A nanobody against a DjlA domain protein

The starting design is a nanobody modelled against a largely helical, acidic surface of the co-chaperone DjlA N-terminal domain-containing protein from a Marinimicrobia bacterium. All structures and binding effects here are computed, not measured.

Target sequence: MNNKTDSNQTQLAAACILLSVADADEILEDQELITIGEILQEFFSIDESSVKSLMQHAQEEWKNSTGLFQFGTQLNQYFSHDDKLDFISCVFEVAYADGKLHYLEHHAVKKIANILHLEKNELISAKAEIENYLD

Starting nanobody: EVQLVESGGGLVQPGGSLRLSCAASGFTFSKYSMSWVRQAPGKGLEWIGRITRFDRKYYNPSLKSLVTISRDNSKNTLYLQMNSLRAEDTATYYCATHKGMGPSGPMAYWGQGTTVTVSS

Modelled complex:
Amino acid sequence: MNNKTDSNQTQLAAACILLSVADADEILEDQELITIGEILQEFFSIDESSVKSLMQHAQEEWKNSTGLFQFGTQLNQYFSHDDKLDFISCVFEVAYADGKLHYLEHHAVKKIANILHLEKNELISAKAEIENYLD
Amino acid sequence: EVQLVESGGGLVQPGGSLRLSCAASGFTFSKYSMSWVRQAPGKGLEWIGRITRFDRKYYNPSLKSLVTISRDNSKNTLYLQMNSLRAEDTATYYCATHKGMGPSGPMAYWGQGTTVTVSS
Repeated sequence: MNNKTDSNQTQLAAACILLSVADADEILEDQELITIGEILQEFFSIDESSVKSLMQHAQEEWKNSTGLFQFGTQLNQYFSHDDKLDFISCVFEVAYADGKLHYLEHHAVKKIANILHLEKNELISAKAEIENYLD
Repeated sequence: EVQLVESGGGLVQPGGSLRLSCAASGFTFSKYSMSWVRQAPGKGLEWIGRITRFDRKYYNPSLKSLVTISRDNSKNTLYLQMNSLRAEDTATYYCATHKGMGPSGPMAYWGQGTTVTVSS
């Protein structure tokens, strides 16, 4: 079981990264927040009250953030490569929230993939997988 | 109530093939990662592989060439295709759902298992 402080920081970093994608066009809708919460709840196996608290903290942290690098550093330290592959699929799920991938969201996904040290073919594969899932 | 029910086990000859099924109910199957695990008589649990809700597949490296995991979300069913079976593949095979897919995603719910016996 992960250390509570490290687990909290990792969850926060993941949440901020997902928020950054949803906020890429500067319109952050309630449905996107619900979707991000559901992703985090499933991804980290945390209960509804914990994810509500996490989302509140993540929105404040993202509002005050100057970039994604610190969040990526946290994930790189604690995620395995397979965890990163699972996570980038979640990032794509957020980016496709309205059924298609807009330019700003795609650019954000590419930046996140680079920070996480994912290969180009892995990103292409994850995009294809999410498109099949949504179809 | 979450339920996972494995089927398709039985006696098979060495070199044969078998497809196991896992029928899921009591949860939204399409939103969860699923795993296959086996336990040979007198041995510990051996993880076979995992399939994510996005259909990405991860396999135990020692079994990767022998097995294929798939899912059919319209039937709430997980599958394990096994080929070129050997006596050492004799085991009880379990499906399990993961509560999460991240670095701490434990298998939360398990089926009762289906027994595969590989024997001439």

Numbering is sequential along each chain, not by an antibody scheme. In the binder's CDR2 loop, Arg50 forms a salt bridge with target Asp86, Arg53 with Glu42 and Glu93, and Arg56 with Glu129. Binder Phe54 rests on target Ser89, Glu93, Ile130 and Tyr133, while CDR3 lies across target Phe43. Each round mutates the best binder so far, called the reference.

Round 1. Problem: Binder Met101 lies against target Phe43 and Asp86, and Gly102 shares a backbone hydrogen bond with Phe43. What happens with proline in place of Met101 and leucine in place of Gly102? Solution: Predicted affinity decreases, and the reference stands. No reliable pose emerges; proline may distort the loop, but the two effects cannot be separated.

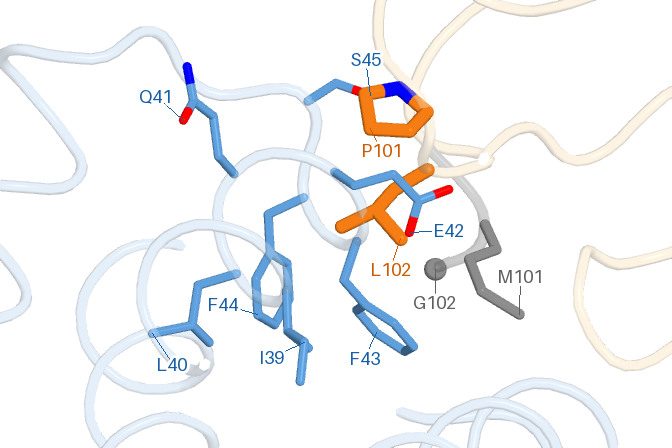
Proline at 101 and leucine at 102, overlaid on the earlier pose near target Glu42 and Phe43, with old side chains gray, new ones orange and target residues blue. Only one of the repeated predictions is pictured each time, with dashes for its possible hydrogen bonds; a bond that most other predictions lack is treated as absent in the text.

Round 2. Problem: The backbone of binder Gly100 hydrogen-bonds to target Ser45. What does arginine in place of Gly100 do? Solution: It is predicted to weaken binding and is dropped. The pose is uncertain, but the loop may need glycine's small size or flexibility.

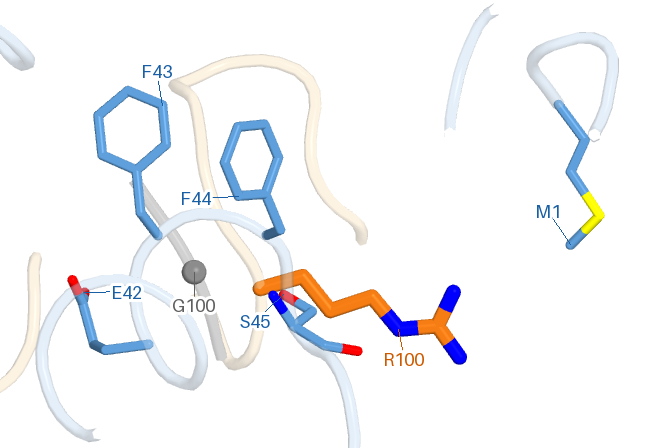
Arginine at 100, overlaid on the earlier pose near target Glu42, Phe43 and Ser45.

Round 3. Problem: Binder Ser30 grazes target Tyr133, Lys99 grazes Glu42 and Ser45, and Ser104 has no lasting contact. What follows from lysine in place of Ser30, histidine in place of Lys99 and threonine in place of Ser104? Solution: The modelled interaction gets stronger, and all three carry forward. His99 gains a backbone hydrogen bond to target Ser45, and binder Ser33 one to Glu42, although Met101 leaves target Asp86. The new bonds may explain the gain, but no mutation earns individual credit.

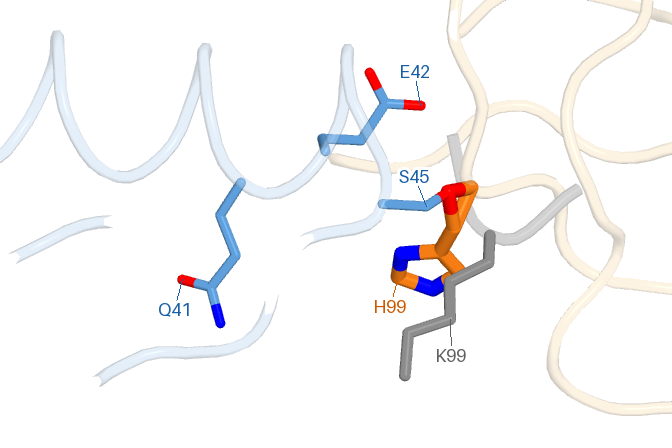
Histidine at 99, with target Gln41, Glu42 and Ser45.

Round 4. Problem: Binder Tyr32 rests on target Glu42, Gly102 brushes Phe43 and Asp83, and Gly105 has no steady partner. What about threonine in place of Tyr32, leucine in place of Gly102 and alanine in place of Gly105? Solution: Predicted affinity is essentially unchanged, so the reference stays. Leu102 settles against target Phe43, Phe44 and Asp83, and Met101 gains contacts, but binder positions 32 and 33 lose their hold on Glu42. Gains and losses may cancel.

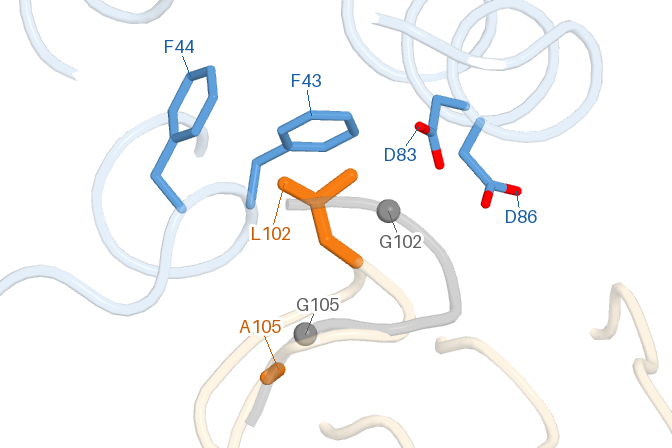
Leucine at 102 and alanine at 105, with target Phe43, Phe44, Asp83 and Asp86.

Round 5. Problem: Binder Thr52 only just reaches target Asp86. How does asparagine in place of Thr52 fare? Solution: Predicted affinity increases, making this the reference. Asn52 hydrogen-bonds to Asp86, and binder Tyr58 gains contact with target Leu85. The longer amide side chain probably brings a donor within reach of the carboxylate.

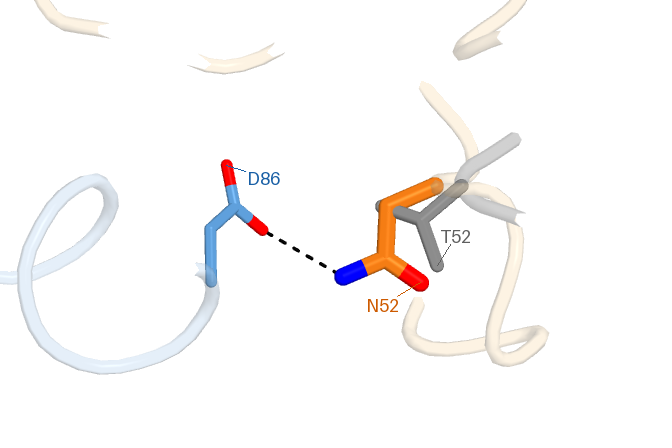
Asparagine at 52, with target Asp86.

Round 6. Problem: Binder Ser33 now lacks steady contact, and His99 only skims target Ser45. What comes of threonine in place of Ser33 and lysine in place of His99? Solution: The pair is predicted to strengthen binding and is kept. Lys99 lies against Ser45, while Thr33 finds no partner. Binder Met101 engages target Glu42, and Arg50 switches its salt bridge from target Asp86 to Asp82. The cause is unclear, but lysine's return suggests histidine was not essential in round 3.

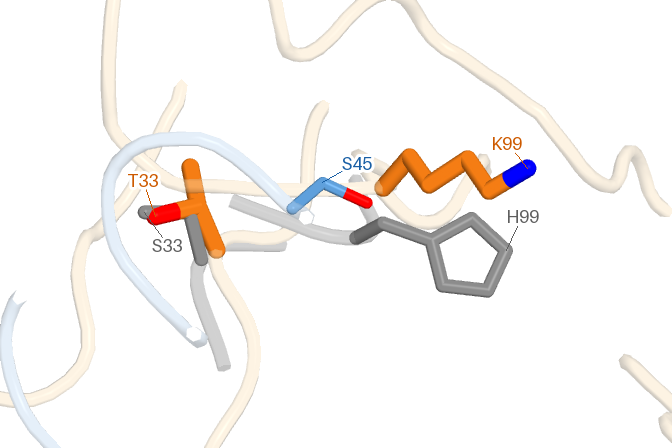
Lysine at 99 and threonine at 33, with target Ser45.

Round 7. Problem: Binder Tyr58 covers target Asp82, Leu85 and Asp86, hydrogen-bonding to the last; Met101 contacts Glu42, Phe43 and Asp86. What happens with methionine in place of Tyr58 and asparagine in place of Met101? Solution: Predicted affinity is much lower, and neither is kept. The pose shifts, Met58 has no steady contact, and Asn101 merely brushes target Gln41 and Ile46. Removing both an aromatic hydrogen-bond donor and a hydrophobic side chain probably unseats the binder.

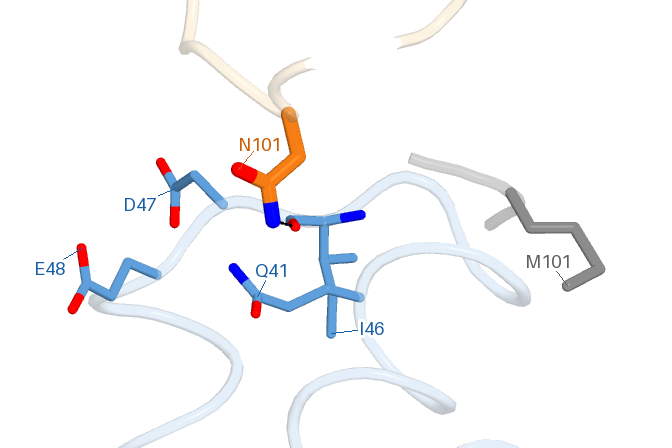
Asparagine at 101 near target Gln41 and Ile46, with the old binder overlaid on the new pose.

Round 8. Problem: Binder Lys31 grazes target Glu42, Asp55 has no stable contact, and Gly102 bonds to the backbone of target Phe43. What about arginine in place of Lys31, glycine in place of Asp55 and leucine in place of Gly102? Solution: Predicted affinity is higher, and all three enter the reference. Arg31 forms salt bridges with target Glu42 and Glu93 and hydrogen-bonds to Tyr133. Leu102 keeps the backbone bond and nestles against target Phe43, Phe44, Phe79 and Asp83. Arginine's broad charged group, leucine's fit among aromatic rings and the removal of a negative charge could each contribute.

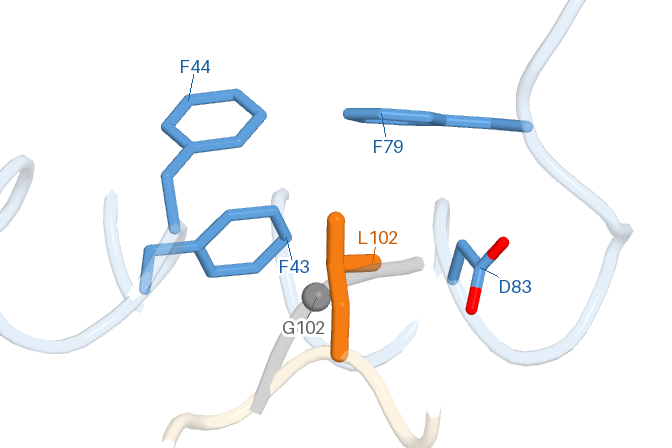
Leucine at 102, with target Phe43, Phe44, Phe79 and Asp83.

Round 9. Problem: Binder Gly100 lightly touches target Glu42, Phe43 and Ser45, Leu102 occupies the phenylalanine patch, and Pro103 skims target Asp83. What follows from valine in place of Gly100, alanine in place of Leu102 and leucine in place of Pro103? Solution: The modelled interaction gets much weaker, so the reference holds. In a shifted pose, Val100 meets Phe43, but Ala102 and Leu103 make no lasting contact. Lost hydrophobic packing and a reshaped loop are plausible causes.

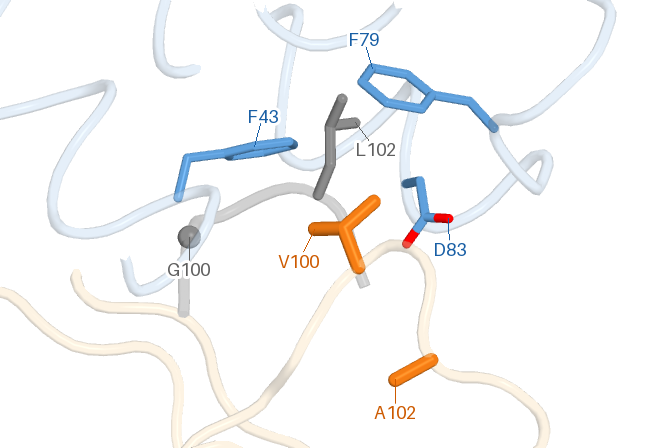
Alanine at 102 and valine at 100, with target Phe43, Phe79 and Asp83 and the old binder overlaid on the new pose.

Round 10. Problem: Binder Arg56 lies along target Leu85, hydrogen-bonds to Ser125 and pairs with Glu129. What does lysine in place of Arg56 do? Solution: Predicted affinity decreases sharply, and arginine stays. No dependable pose shows why. Charge alone seems insufficient; arginine's reach and multiple hydrogen-bond donors may matter.

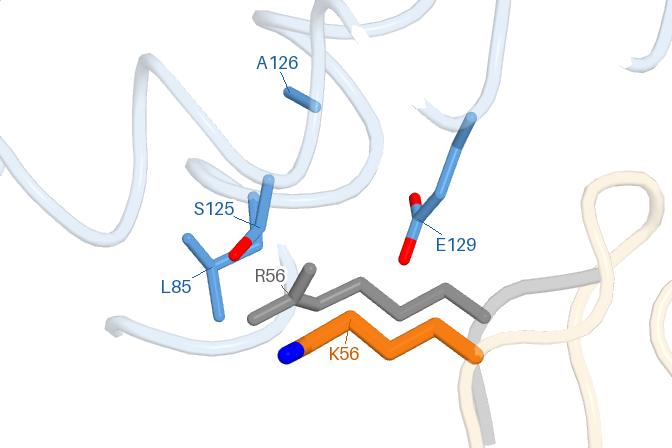
Lysine at 56, with target Leu85, Ser125 and Glu129.

Round 11. Problem: Binder Gly100 sits lightly against target Glu42, Phe43 and Ser45. How does aspartate in place of Gly100 fare? Solution: It is predicted to weaken binding greatly and is discarded. The pose is unresolved. Repulsion from Glu42 may contribute, but arginine also fares poorly here, suggesting a constraint on space or backbone shape.

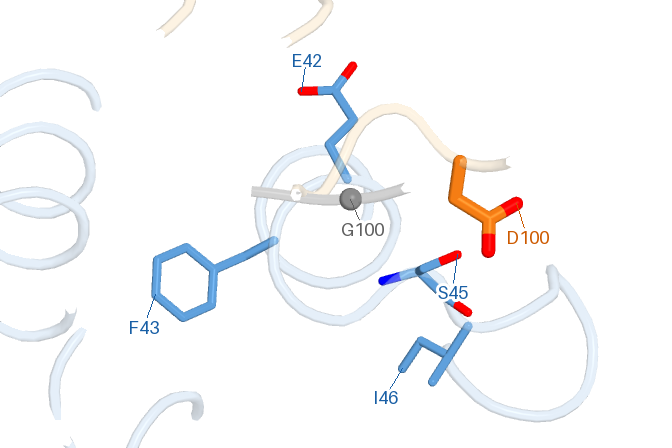
Aspartate at 100, overlaid on the earlier pose near target Glu42, Phe43 and Ser45.

Round 12. Problem: Binder Lys99 brushes target Ser45, while Met101 presses on Phe43, Asp86 and Cys90 and bonds to the backbones of Glu42 and Phe43. What comes of glutamate in place of Lys99 and alanine in place of Met101? Solution: Predicted affinity is far lower, leaving the reference unchanged. Glu99 still brushes Ser45, Ala101 retains only Phe43, and binder Leu102 loses its backbone bond. Reduced packing, added negative charge or both may be responsible.

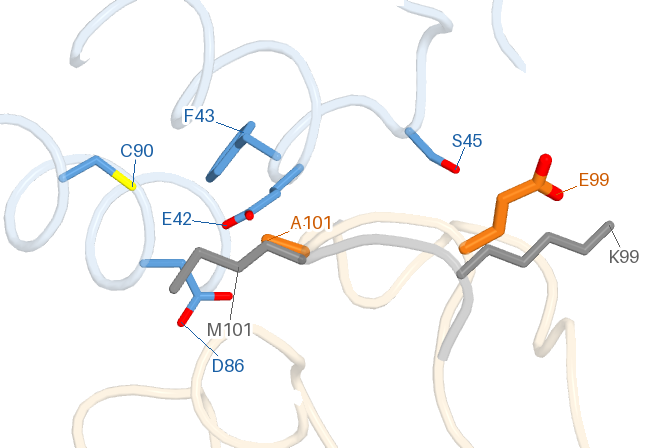
Alanine at 101 and glutamate at 99, with target Phe43, Ser45, Asp86 and Cys90.

Round 13. Problem: Binder Asn52 and Tyr58 hydrogen-bond to target Asp86, Tyr58 also holds Asp82, and Gly100 skims the stretch around target Phe43. What happens with lysine in place of Asn52, histidine in place of Tyr58 and threonine in place of Gly100? Solution: The modelled interaction gets far weaker, and all three are dropped. Without a trustworthy pose, disrupted bonds to Asp86 and the loss of glycine remain only possible explanations.

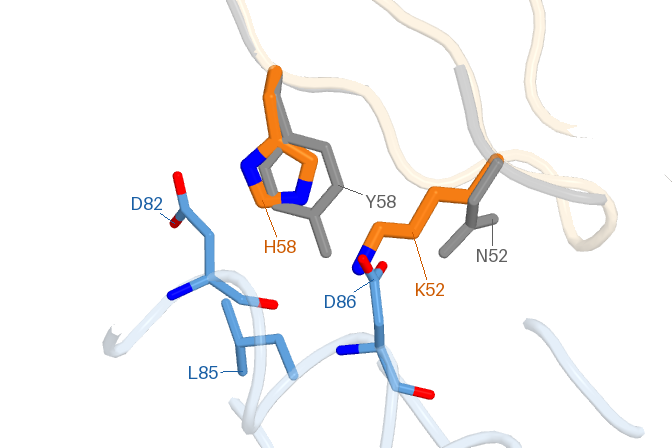
Histidine at 58 and lysine at 52, overlaid on the earlier pose near target Asp82, Leu85 and Asp86.

Round 14. Problem: Binder Pro103 makes glancing contact with target Asp83. What does serine in place of Pro103 do? Solution: Predicted affinity increases, and serine joins the reference. It hydrogen-bonds to target Ser80 and Asp83, with a further backbone bond to Asp83. Serine offers a hydroxyl and a backbone NH that proline lacks, which apparently outweigh backbone bonds lost at binder Met101 and Leu102.

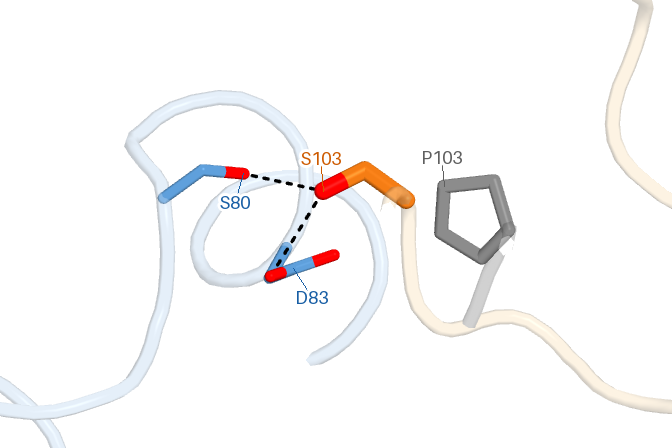
Serine at 103, with target Ser80 and Asp83.

Round 15. Problem: Binder Arg56 still engages target Leu85, Ser125 and Glu129. What about tyrosine in place of Arg56? Solution: Predicted affinity is lower, so arginine remains. The ring rests on target Leu85, Ser125 and Ala126, but the salt bridge and hydrogen bond vanish. Taken with the lysine result, this suggests the site favors arginine's shape and charge together.

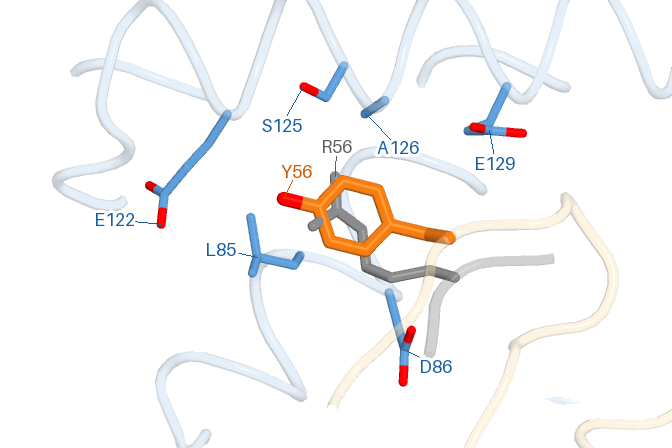
Tyrosine at 56, with target Leu85, Ser125, Ala126 and Glu129.

Round 16. Problem: Binder Lys30 grazes target Tyr133, Lys99 rests on Ser45 and bonds to it through the backbone, and Leu102 covers the phenylalanine patch. What follows from serine in place of Lys30, glutamate in place of Lys99 and alanine in place of Leu102? Solution: Together they are predicted to weaken binding greatly, and none is kept. Ser30 still grazes Tyr133, Glu99 scarcely reaches Ser45, and Ala102 contacts only target Phe43. Lost packing and a less positive binder facing an acidic surface are likely contributors.

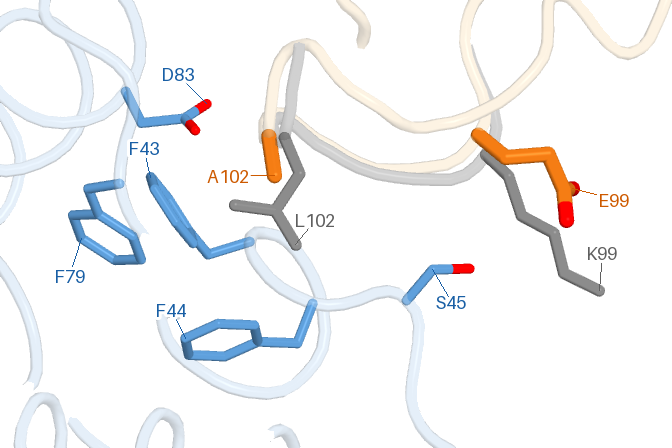
Alanine at 102 and glutamate at 99, with target Phe43, Phe44, Ser45 and Phe79.

The best design is the reference from round 14, with a confidently modelled interface and much higher predicted affinity than the start. Its mutations give it Lys30, Arg31, Thr33, Asn52, Gly55, Leu102, Ser103 and Thr104.

Final nanobody: EVQLVESGGGLVQPGGSLRLSCAASGFTFKRYTMSWVRQAPGKGLEWIGRINRFGRKYYNPSLKSLVTISRDNSKNTLYLQMNSLRAEDTATYYCATHKGMLSTGPMAYWGQGTTVTVSS

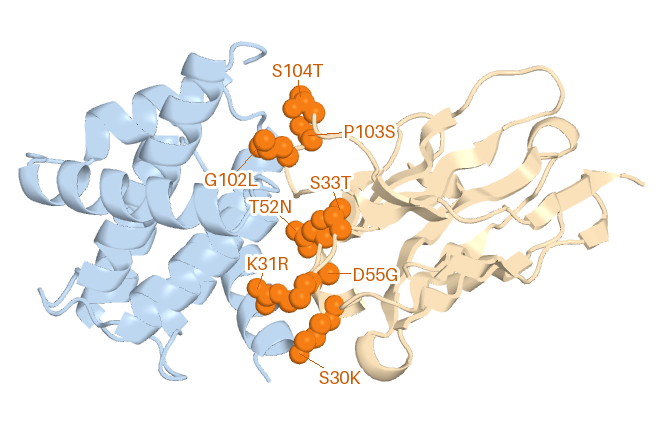
The final complex, with the target pale blue, the binder pale orange and side chains that differ from the start as orange spheres.

The predictions favor a binder that meets this target's acidic residues with arginines: 31 and 53 for target Glu42 and Glu93, 50 for Asp82, and 56 for Glu129. They also favor hydrogen-bond donors, with Asn52 and Tyr58 facing target Asp86, and Ser103 facing Ser80 and Asp83. Hydrophobic bulk completes the interface, with binder Phe54 against target Ile130 and Tyr133, and binder Met101 and Leu102 around target Phe43. Single mutations support the choices at 52, 56, 100 and 103; the rest depend on contacts or combined changes. The models argue against replacing binder Gly100 or Arg56 and, less directly, against losing Tyr58, shrinking 101 or 102, or putting an acidic side chain at 99.